A methionine sits midway along a greasy stretch of helix on the target, a carrier domain-containing protein from Clostridia, with acidic residues toward either end. Our binder is a nanobody that lies against this helix and its neighbouring loops. Every structure and binding change here is computed, not observed.

Target sequence: MVFEKLKEIFGRVMPQCDPATITMDSVLATDLGVDSLNMMLLAITVEDEFKIRFSSDAKLETVKDIVDYVEANAK

Starting nanobody: QLQLVESGGGLVQAGGSMRLSCAASGSFPALGDGWHRQAPGKQRELVAAIEGDEVYDDDSVKGRFTISRDNTKNTVYLQMNSLKVEDTAVYYCARIRSLTGWSFYWGQGTQVTVSS

Co-folded model of the target and the binder:
């Protein structure tokens, strides 16, 4: 559920990224080529879709890190 | 830990100008900086962001707001011109750092109120 919605978000924010290639182990910066502008947009989009807020301590390296954060913090 | 402190907010008449500042405590490289805002009863939105020479600005502020960064002062600015009542919001700066993953740093916010 979360992972599938997250793939859709990646496709919307980063049109050059093929959602079908994304896995839980994908590294945001290197495997998916996420830069800081994309990351700001991803963060807001994820927060809005799942009704969460990333804390200042959040460290997000992989797709799994985002999924785990959402599952721990979504209502 | 890095802290971001916004300043420069306040009350301004519509059509006026204001410059927000975001000073970072601590000295380490940032990959990108941004300004967000949240009006009462609305979702937070990214207003402007800067990474190196690349700039993003939202369509709602295009041509009116300018983000810039002064690396010697470790400070990011948002110059806001032709302000509208709709720009009334709490403005937050953000900084993204990447060492082995993405880390977000948020300021506490500064209120901007645009009166007609």
């Amino acid at each position: 559920m979360v992972f599938e919605k997250l793939k859709e978000i990646f496709g919307r924010v980063m049109p050059q990224c093929d959602p079908a290639t994304i896995t839980m182990d994908s590294v945001l910066a290197t495997d998916l080529g996420v830069d800081s502008l994309n990351m700001m947009l991803l963060a807001i989009t994820v927060e809005d879709e799942f009704k969460i807020r990333f804390s200042s301590d959040a460290k997000l390296e992989t797709v799994k890190d985002i999924v785990d954060y959402v599952e721990a913090n979504a209502k | 830990q890095l802290q971001l402190v916004e300043s420069g907010g306040g009350l301004v008449q519509a059509g006026g100008s204001m410059r927000l500042s975001c000073a970072a405590s601590g000295s380490f490289p940032a990959l990108g900086d941004g300004w967000h805002r949240q009006a009462p009863g609305k979702q937070r939105e990214l207003v402007a962001a800067i990474e190196g020479d690349e700039v993003y600005d939202d369509d709602s502020v295009k041509g009116r707001f300018t983000i810039s960064r002064d690396n010697t002062k470790n400070t990011v600015y948002l110059q806001m011109n032709s302000l509208k009542v709709e720009d009334t919001a709490v403005y937050y700066c953000a900084r993204i750092r990447s060492l082995t993953g993405w880390s977000f740093y948020w300021g506490q916010g500064t209120q901007v109120t645009v009166s007609s």

Numbering is sequential along each chain, not an antibody scheme, and residues are the binder's unless marked as the target's. Initially, L46 and I96 rest on that methionine, target M40, while W102 and F104 in CDR3 meet target M39. Each design modifies the incumbent, the best so far.

## Design 1: three asparagines

Q: Is the nanobody predicted to bind better with G32→N, E51→N and I96→N?

A: No, about the same. In CDR2, N51 keeps the hydrogen bond to target S36 and removes a negative charge near target D35. Polar N96, however, gives up isoleucine's packing against target S36, M39 and M40. Gain and loss may cancel, and the starting design stays.

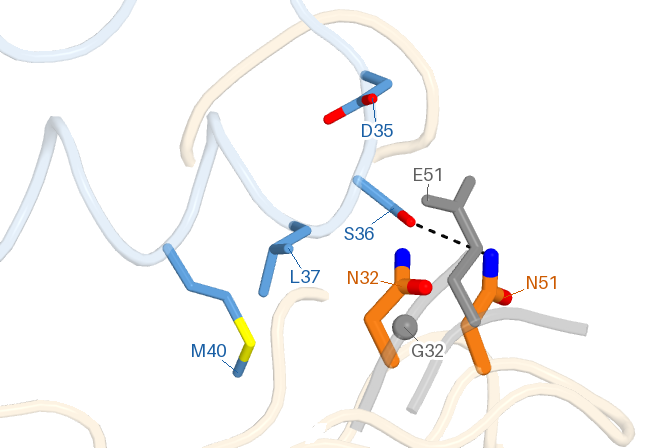
E51→N and G32→N beside target D35, S36 and M40, with old side chains gray, new ones orange and target residues blue. Here and below, any dashes link polar atoms that lie close in one sampled model; the description keeps to bonds found in a majority of the models.

## Design 2: one change per loop

Q: Would one anticipate weaker predicted binding with D33→E, I50→L and T100→G?

A: No, better binding is predicted. The new residues only graze the target, but backbone hydrogen bonds appear from R44 to target D48 and from L99 to target K59. Flexible glycine may let CDR3 settle, though no substitution is tested alone. All three are carried forward.

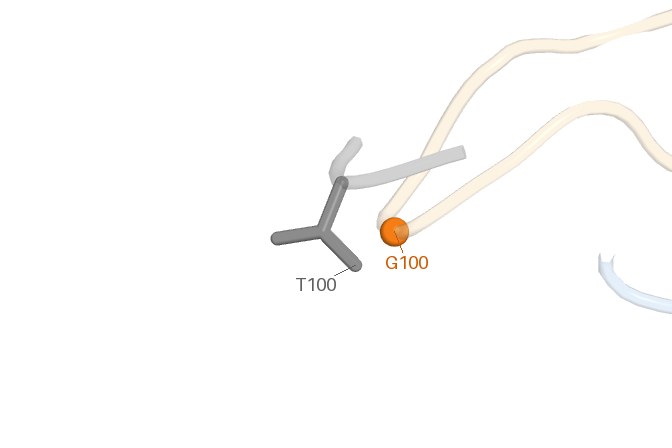
T100→G, with no target residue near enough to draw.

## Design 3: valine and tyrosine

Q: Is the modelled binder improved by G34→V and W102→Y?

A: It appears so. In CDR1, valine supplies a nonpolar side chain against target M40, which glycine scarcely reached. Y102 retains tryptophan's contacts with target L28 and M39 and its backbone pairing with target L60, adding a hydrogen bond to the backbone of target V34. Either could help, and both join the incumbent.

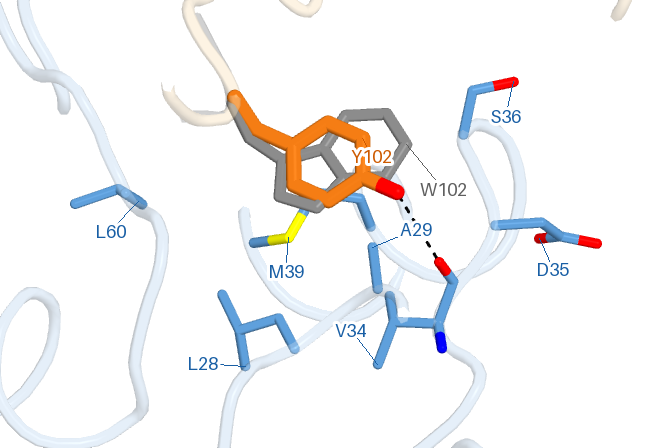
W102→Y among target L28, A29, V34, M39 and L60.

## Design 4: along CDR3

Q: Are G100→D, Y102→F and S103→I expected to make this a weaker binder?

A: Yes, weaker in the prediction. Phenylalanine still packs, but removing the hydroxyls at 102 and 103 forfeits hydrogen bonds to the backbones of target V34 and A58. New contacts from I103 to target D57 and K59 apparently do not compensate, so design 3 stays.

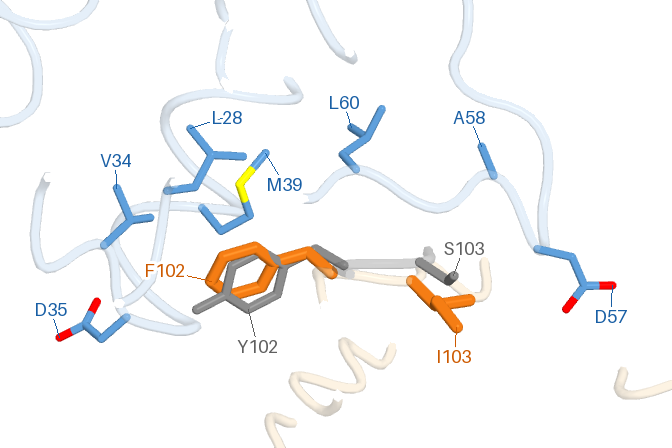
Y102→F and S103→I near target V34, M39, D57 and A58.

## Design 5: two aliphatic side chains

Q: Would the modelled nanobody bind better or worse after Y102→I and S103→A?

A: Far worse, by prediction. No reliable pose emerges, so we reason from what is removed: a ring against target L28, A29 and M39, and two hydroxyls bonded to the target's backbone. Both substitutions are dropped.

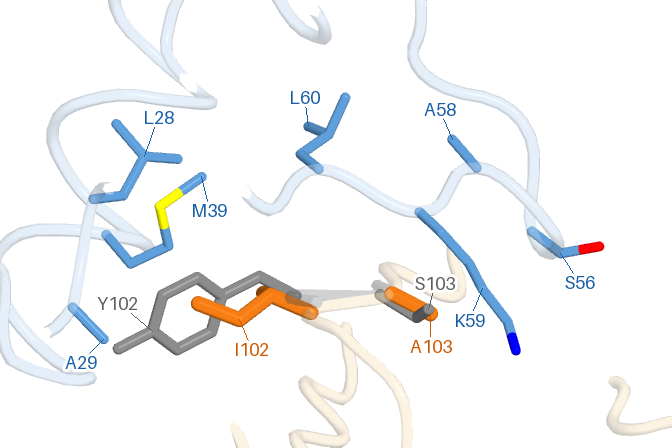
Y102→I and S103→A with target L28, A29, M39 and A58.

## Design 6: aspartate and tryptophan

Q: Is the nanobody expected to bind better with E51→D and Y102→W?

A: No, computed binding is worse. D51 keeps both the bond to target S36 and the like charge near target D35. Tryptophan packs broadly but lacks tyrosine's bond to target V34, a plausible cost, and L31 slips off target S36. The incumbent stands.

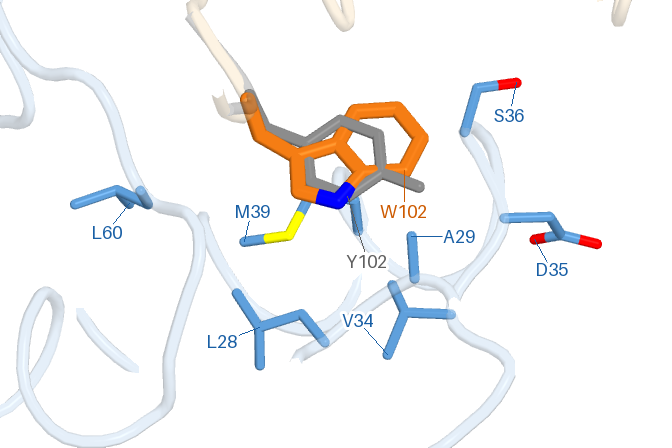
Y102→W among target L28, V34, S36 and M39.

## Design 7: neighbouring rings

Q: Would the variant with F104→Y and Y105→Q be expected to bind less well than the incumbent?

A: Yes, much weaker binding is predicted. F104 nestles among target M39, M40, A43, F54 and L60, all nonpolar. Tyrosine bonds to target E47 but loses target M39 and L60, suggesting that its hydroxyl displaces the ring. Q105 preserves the contact with target S56. Neither is kept.

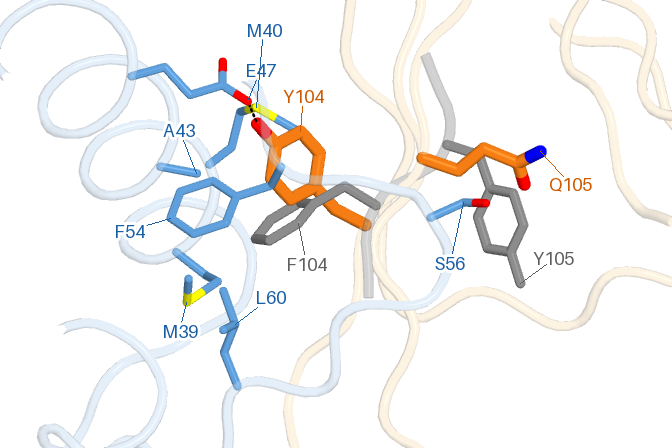
F104→Y and Y105→Q with target M39, E47, S56 and L60.

## Design 8: two acids and a valine

Q: Is this binder improved by A94→D, G101→E and F104→V?

A: It appears not; predicted binding worsens greatly. Without a trustworthy pose, we can only infer why. Aspartate puts charge where alanine met target M40, glutamate may repel target E61, and valine is probably too small for phenylalanine's pocket. All are discarded.

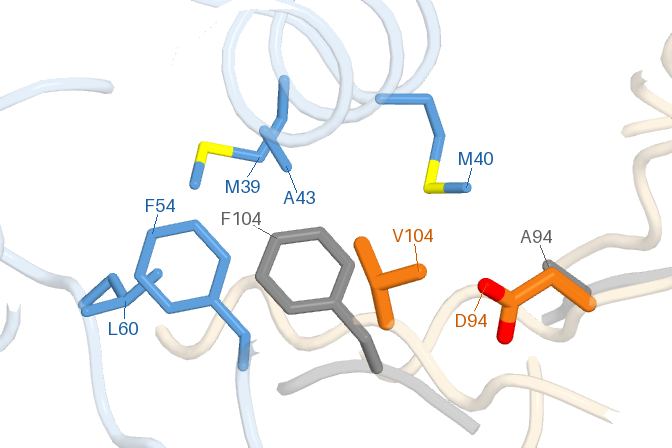
F104→V and A94→D with target M39, M40, A43 and F54.

## Design 9: two hydroxyls

Q: Do A49→S and F104→Y weaken the modelled binder?

A: Yes, it is predicted to be far weaker, and its placement is uncertain. A49 only brushed target L37, so suspicion falls more on adding a polar group to the well-packed F104. Design 3 remains the incumbent.

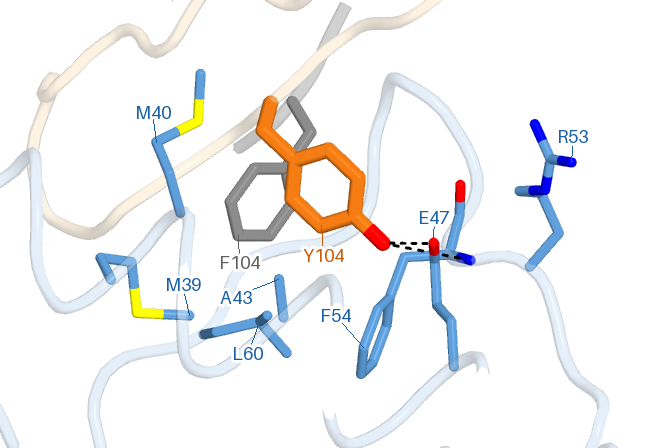
F104→Y with target M39, M40, E47 and F54.

## Design 10: positions 51, 56 and 102

Q: Would computed binding be better or worse after E51→D, Y56→F and Y102→K?

A: Worse, the modelling suggests. Charged, flexible lysine finds no lasting contact in place of tyrosine's, and the nanobody shifts. D51 now forms a salt bridge with target R53, while residue 56 moves from target L37 to M40. Perhaps the ring at 102 anchors the pose. Nothing is carried forward.

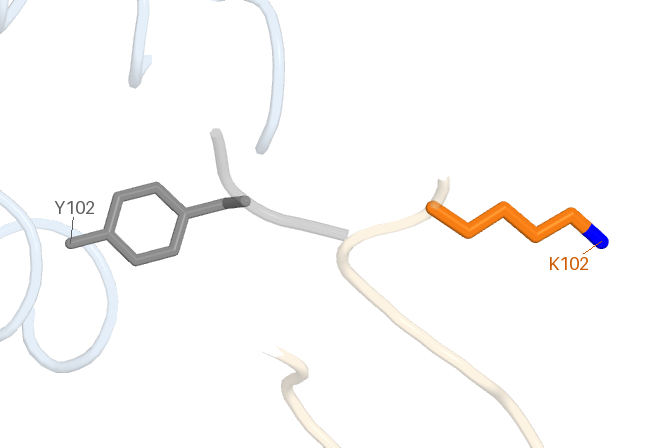
Y102→K, with the old binder overlaid on the new pose and no target residue close enough to draw.

## Design 11: positions 99, 100 and 104

Q: Is the nanobody predicted to bind better with L99→I, G100→L and F104→Y?

A: No, far worse binding is expected, and there is no dependable pose to inspect. The first two substitutions could disturb the backbone that bonds to target K59, while the third again brings a hydroxyl into nonpolar surroundings. We keep the incumbent.

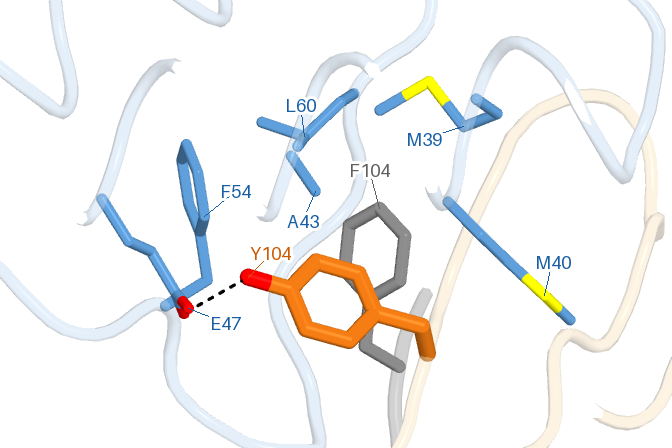
F104→Y near target M39, A43, E47 and L60.

## Design 12: isoleucine and tyrosine

Q: Would one anticipate poorer computed binding with L31→I and S98→Y?

A: No, better binding is expected. I31 rests on target S36 as leucine did, while Y98 reaches target A29 from a position where serine had no stable contact. Elsewhere, L46 gains target M40 and E51 bonds to the backbone of target S36. The ring's reach is a plausible but unisolated cause. Both enter the new incumbent.

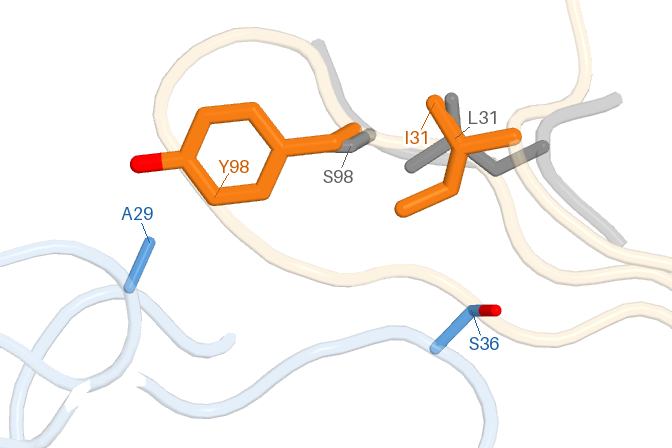
L31→I and S98→Y beside target A29 and S36.

## Design 13: shorter side chains

Q: Is the binder improved by V34→G and E51→D?

A: It appears not; computed binding worsens. Glycine surrenders valine's packing on target M40. Aspartate keeps one hydrogen bond to target S36 but loses glutamate's packing and backbone bond there. Both losses may matter, and design 12 stays.

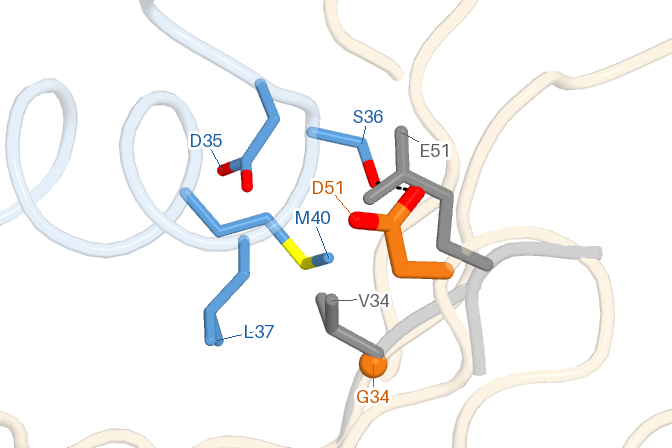
E51→D and V34→G with target D35, S36 and M40.

## Design 14: methionine and two rings

Q: Do Y56→M, G100→Y and G101→H make the modelled binder weaker?

A: Yes, predicted binding weakens. Methionine maintains the contact with target L37, and histidine leans on target K59 and E61. Yet hydrogen bonds from L99 to target K59 and from R44 to target I44 disappear. The glycines may permit a turn that larger residues strain. The incumbent holds.

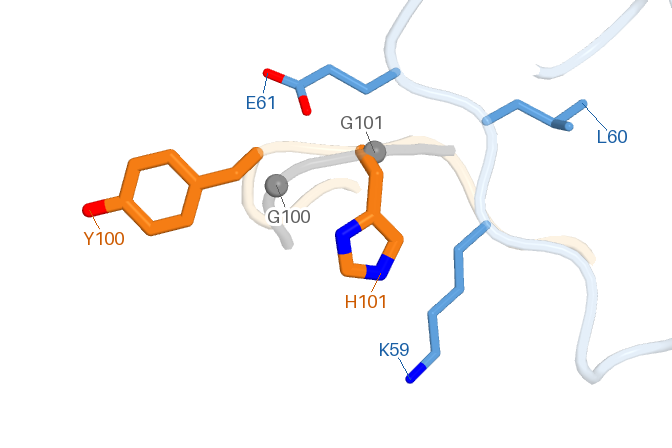
G101→H and G100→Y beside target K59, L60 and E61.

## Design 15: positions 34, 50 and 51

Q: Would the nanobody be expected to bind better or worse after V34→G, L50→I and E51→D?

A: Worse, according to the prediction. Neither residue at 50 holds a contact here. Target M40 loses packing from both position 34 and A94, and D51 misses the backbone of target S36. These likely costs echo design 13, and nothing is kept.

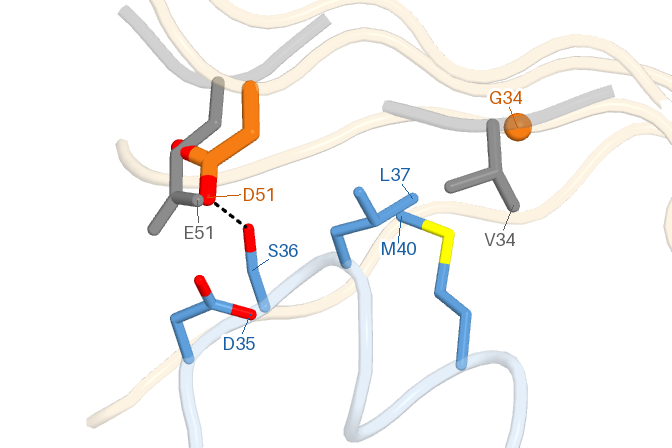
E51→D and V34→G near target S36, L37 and M40.

## Design 16: leucine and isoleucine

Q: Is binding expected to improve with I96→L and S103→I?

A: No, it is about the same. Residue 96 stays on target S36 and trades target M40 for M39. I103 exchanges serine's bond to target A58 for packing against target S56 and K59. These trades seem to balance, leaving the incumbent in place.

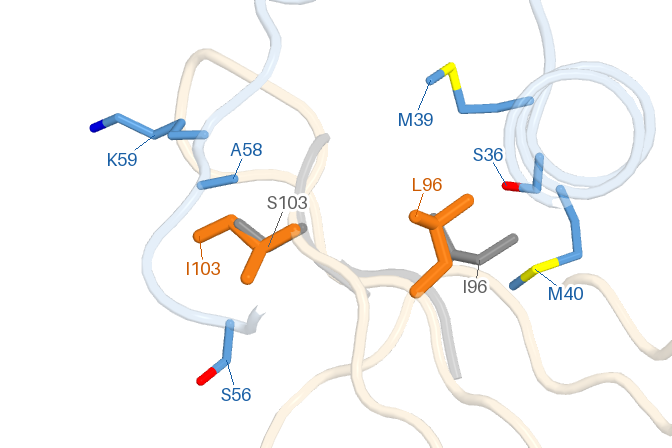
I96→L and S103→I with target M39, M40, S56, A58 and K59.

## Design 17: positions 99 and 104

Q: Would weaker binding be expected with L99→I and F104→Y?

A: Yes, far weaker binding is predicted. I99 preserves the backbone bond to target K59, whereas Y104 again bonds to target E47 and loses target M39 and L60. Every design containing Y104 fares much worse, which implicates it, although it never appears alone. Neither substitution is kept.

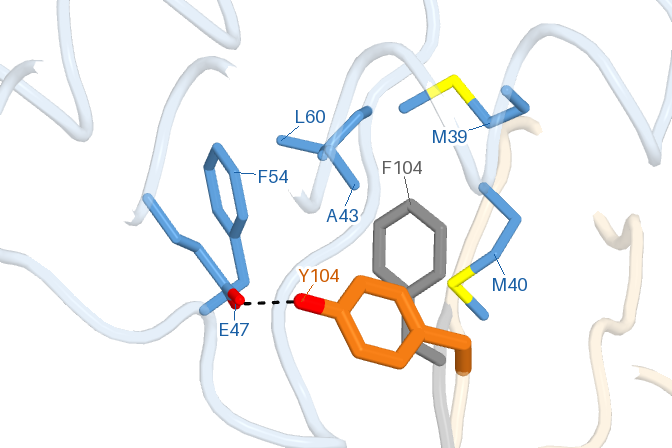
F104→Y among target M39, M40, E47 and L60.

## What this target wants

The best overall is design 12, carrying L31→I, D33→E, G34→V, I50→L, S98→Y, T100→G and W102→Y. It is predicted to bind far better than the start, with moderate confidence in its interface.

Final nanobody: QLQLVESGGGLVQAGGSMRLSCAASGSFPAIGEVWHRQAPGKQRELVAALEGDEVYDDDSVKGRFTISRDNTKNTVYLQMNSLKVEDTAVYYCARIRYLGGYSFYWGQGTQVTVSS

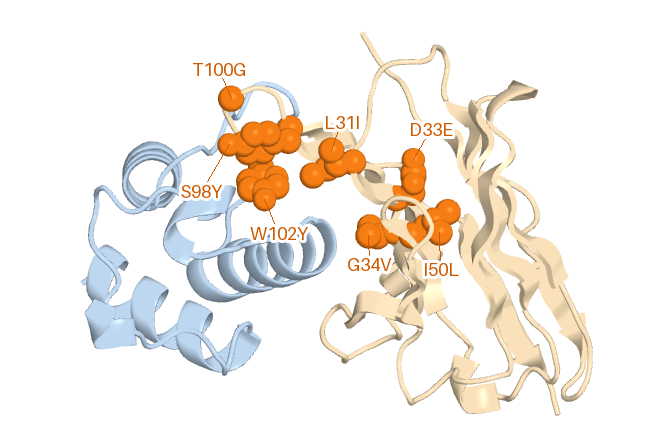
The whole final complex, with the target pale blue, the binder pale orange and side chains that differ from the start as orange spheres.

The predictions favor two distinct rings at the heart of the interface: tyrosine at 102, whose hydroxyl finds the target's backbone, and phenylalanine at 104, whose pocket is nonpolar. They favor covering target M40 with hydrophobic side chains, including the binder's V34, L46, A94 and W106, while position 96 is more tolerant. Around the edge, the preferred design has E51 reaching target S36, Y98 on target A29, R44 pairing with target E47 and D48, and glycines at 100 and 101.

Since substitutions always come in groups, the cautions are inferences. The predictions disfavor a hydroxyl or a small side chain at 104, replacing tyrosine at 102, shortening 34 and 51 together, burying charge against target M40, and crowding the glycine pair.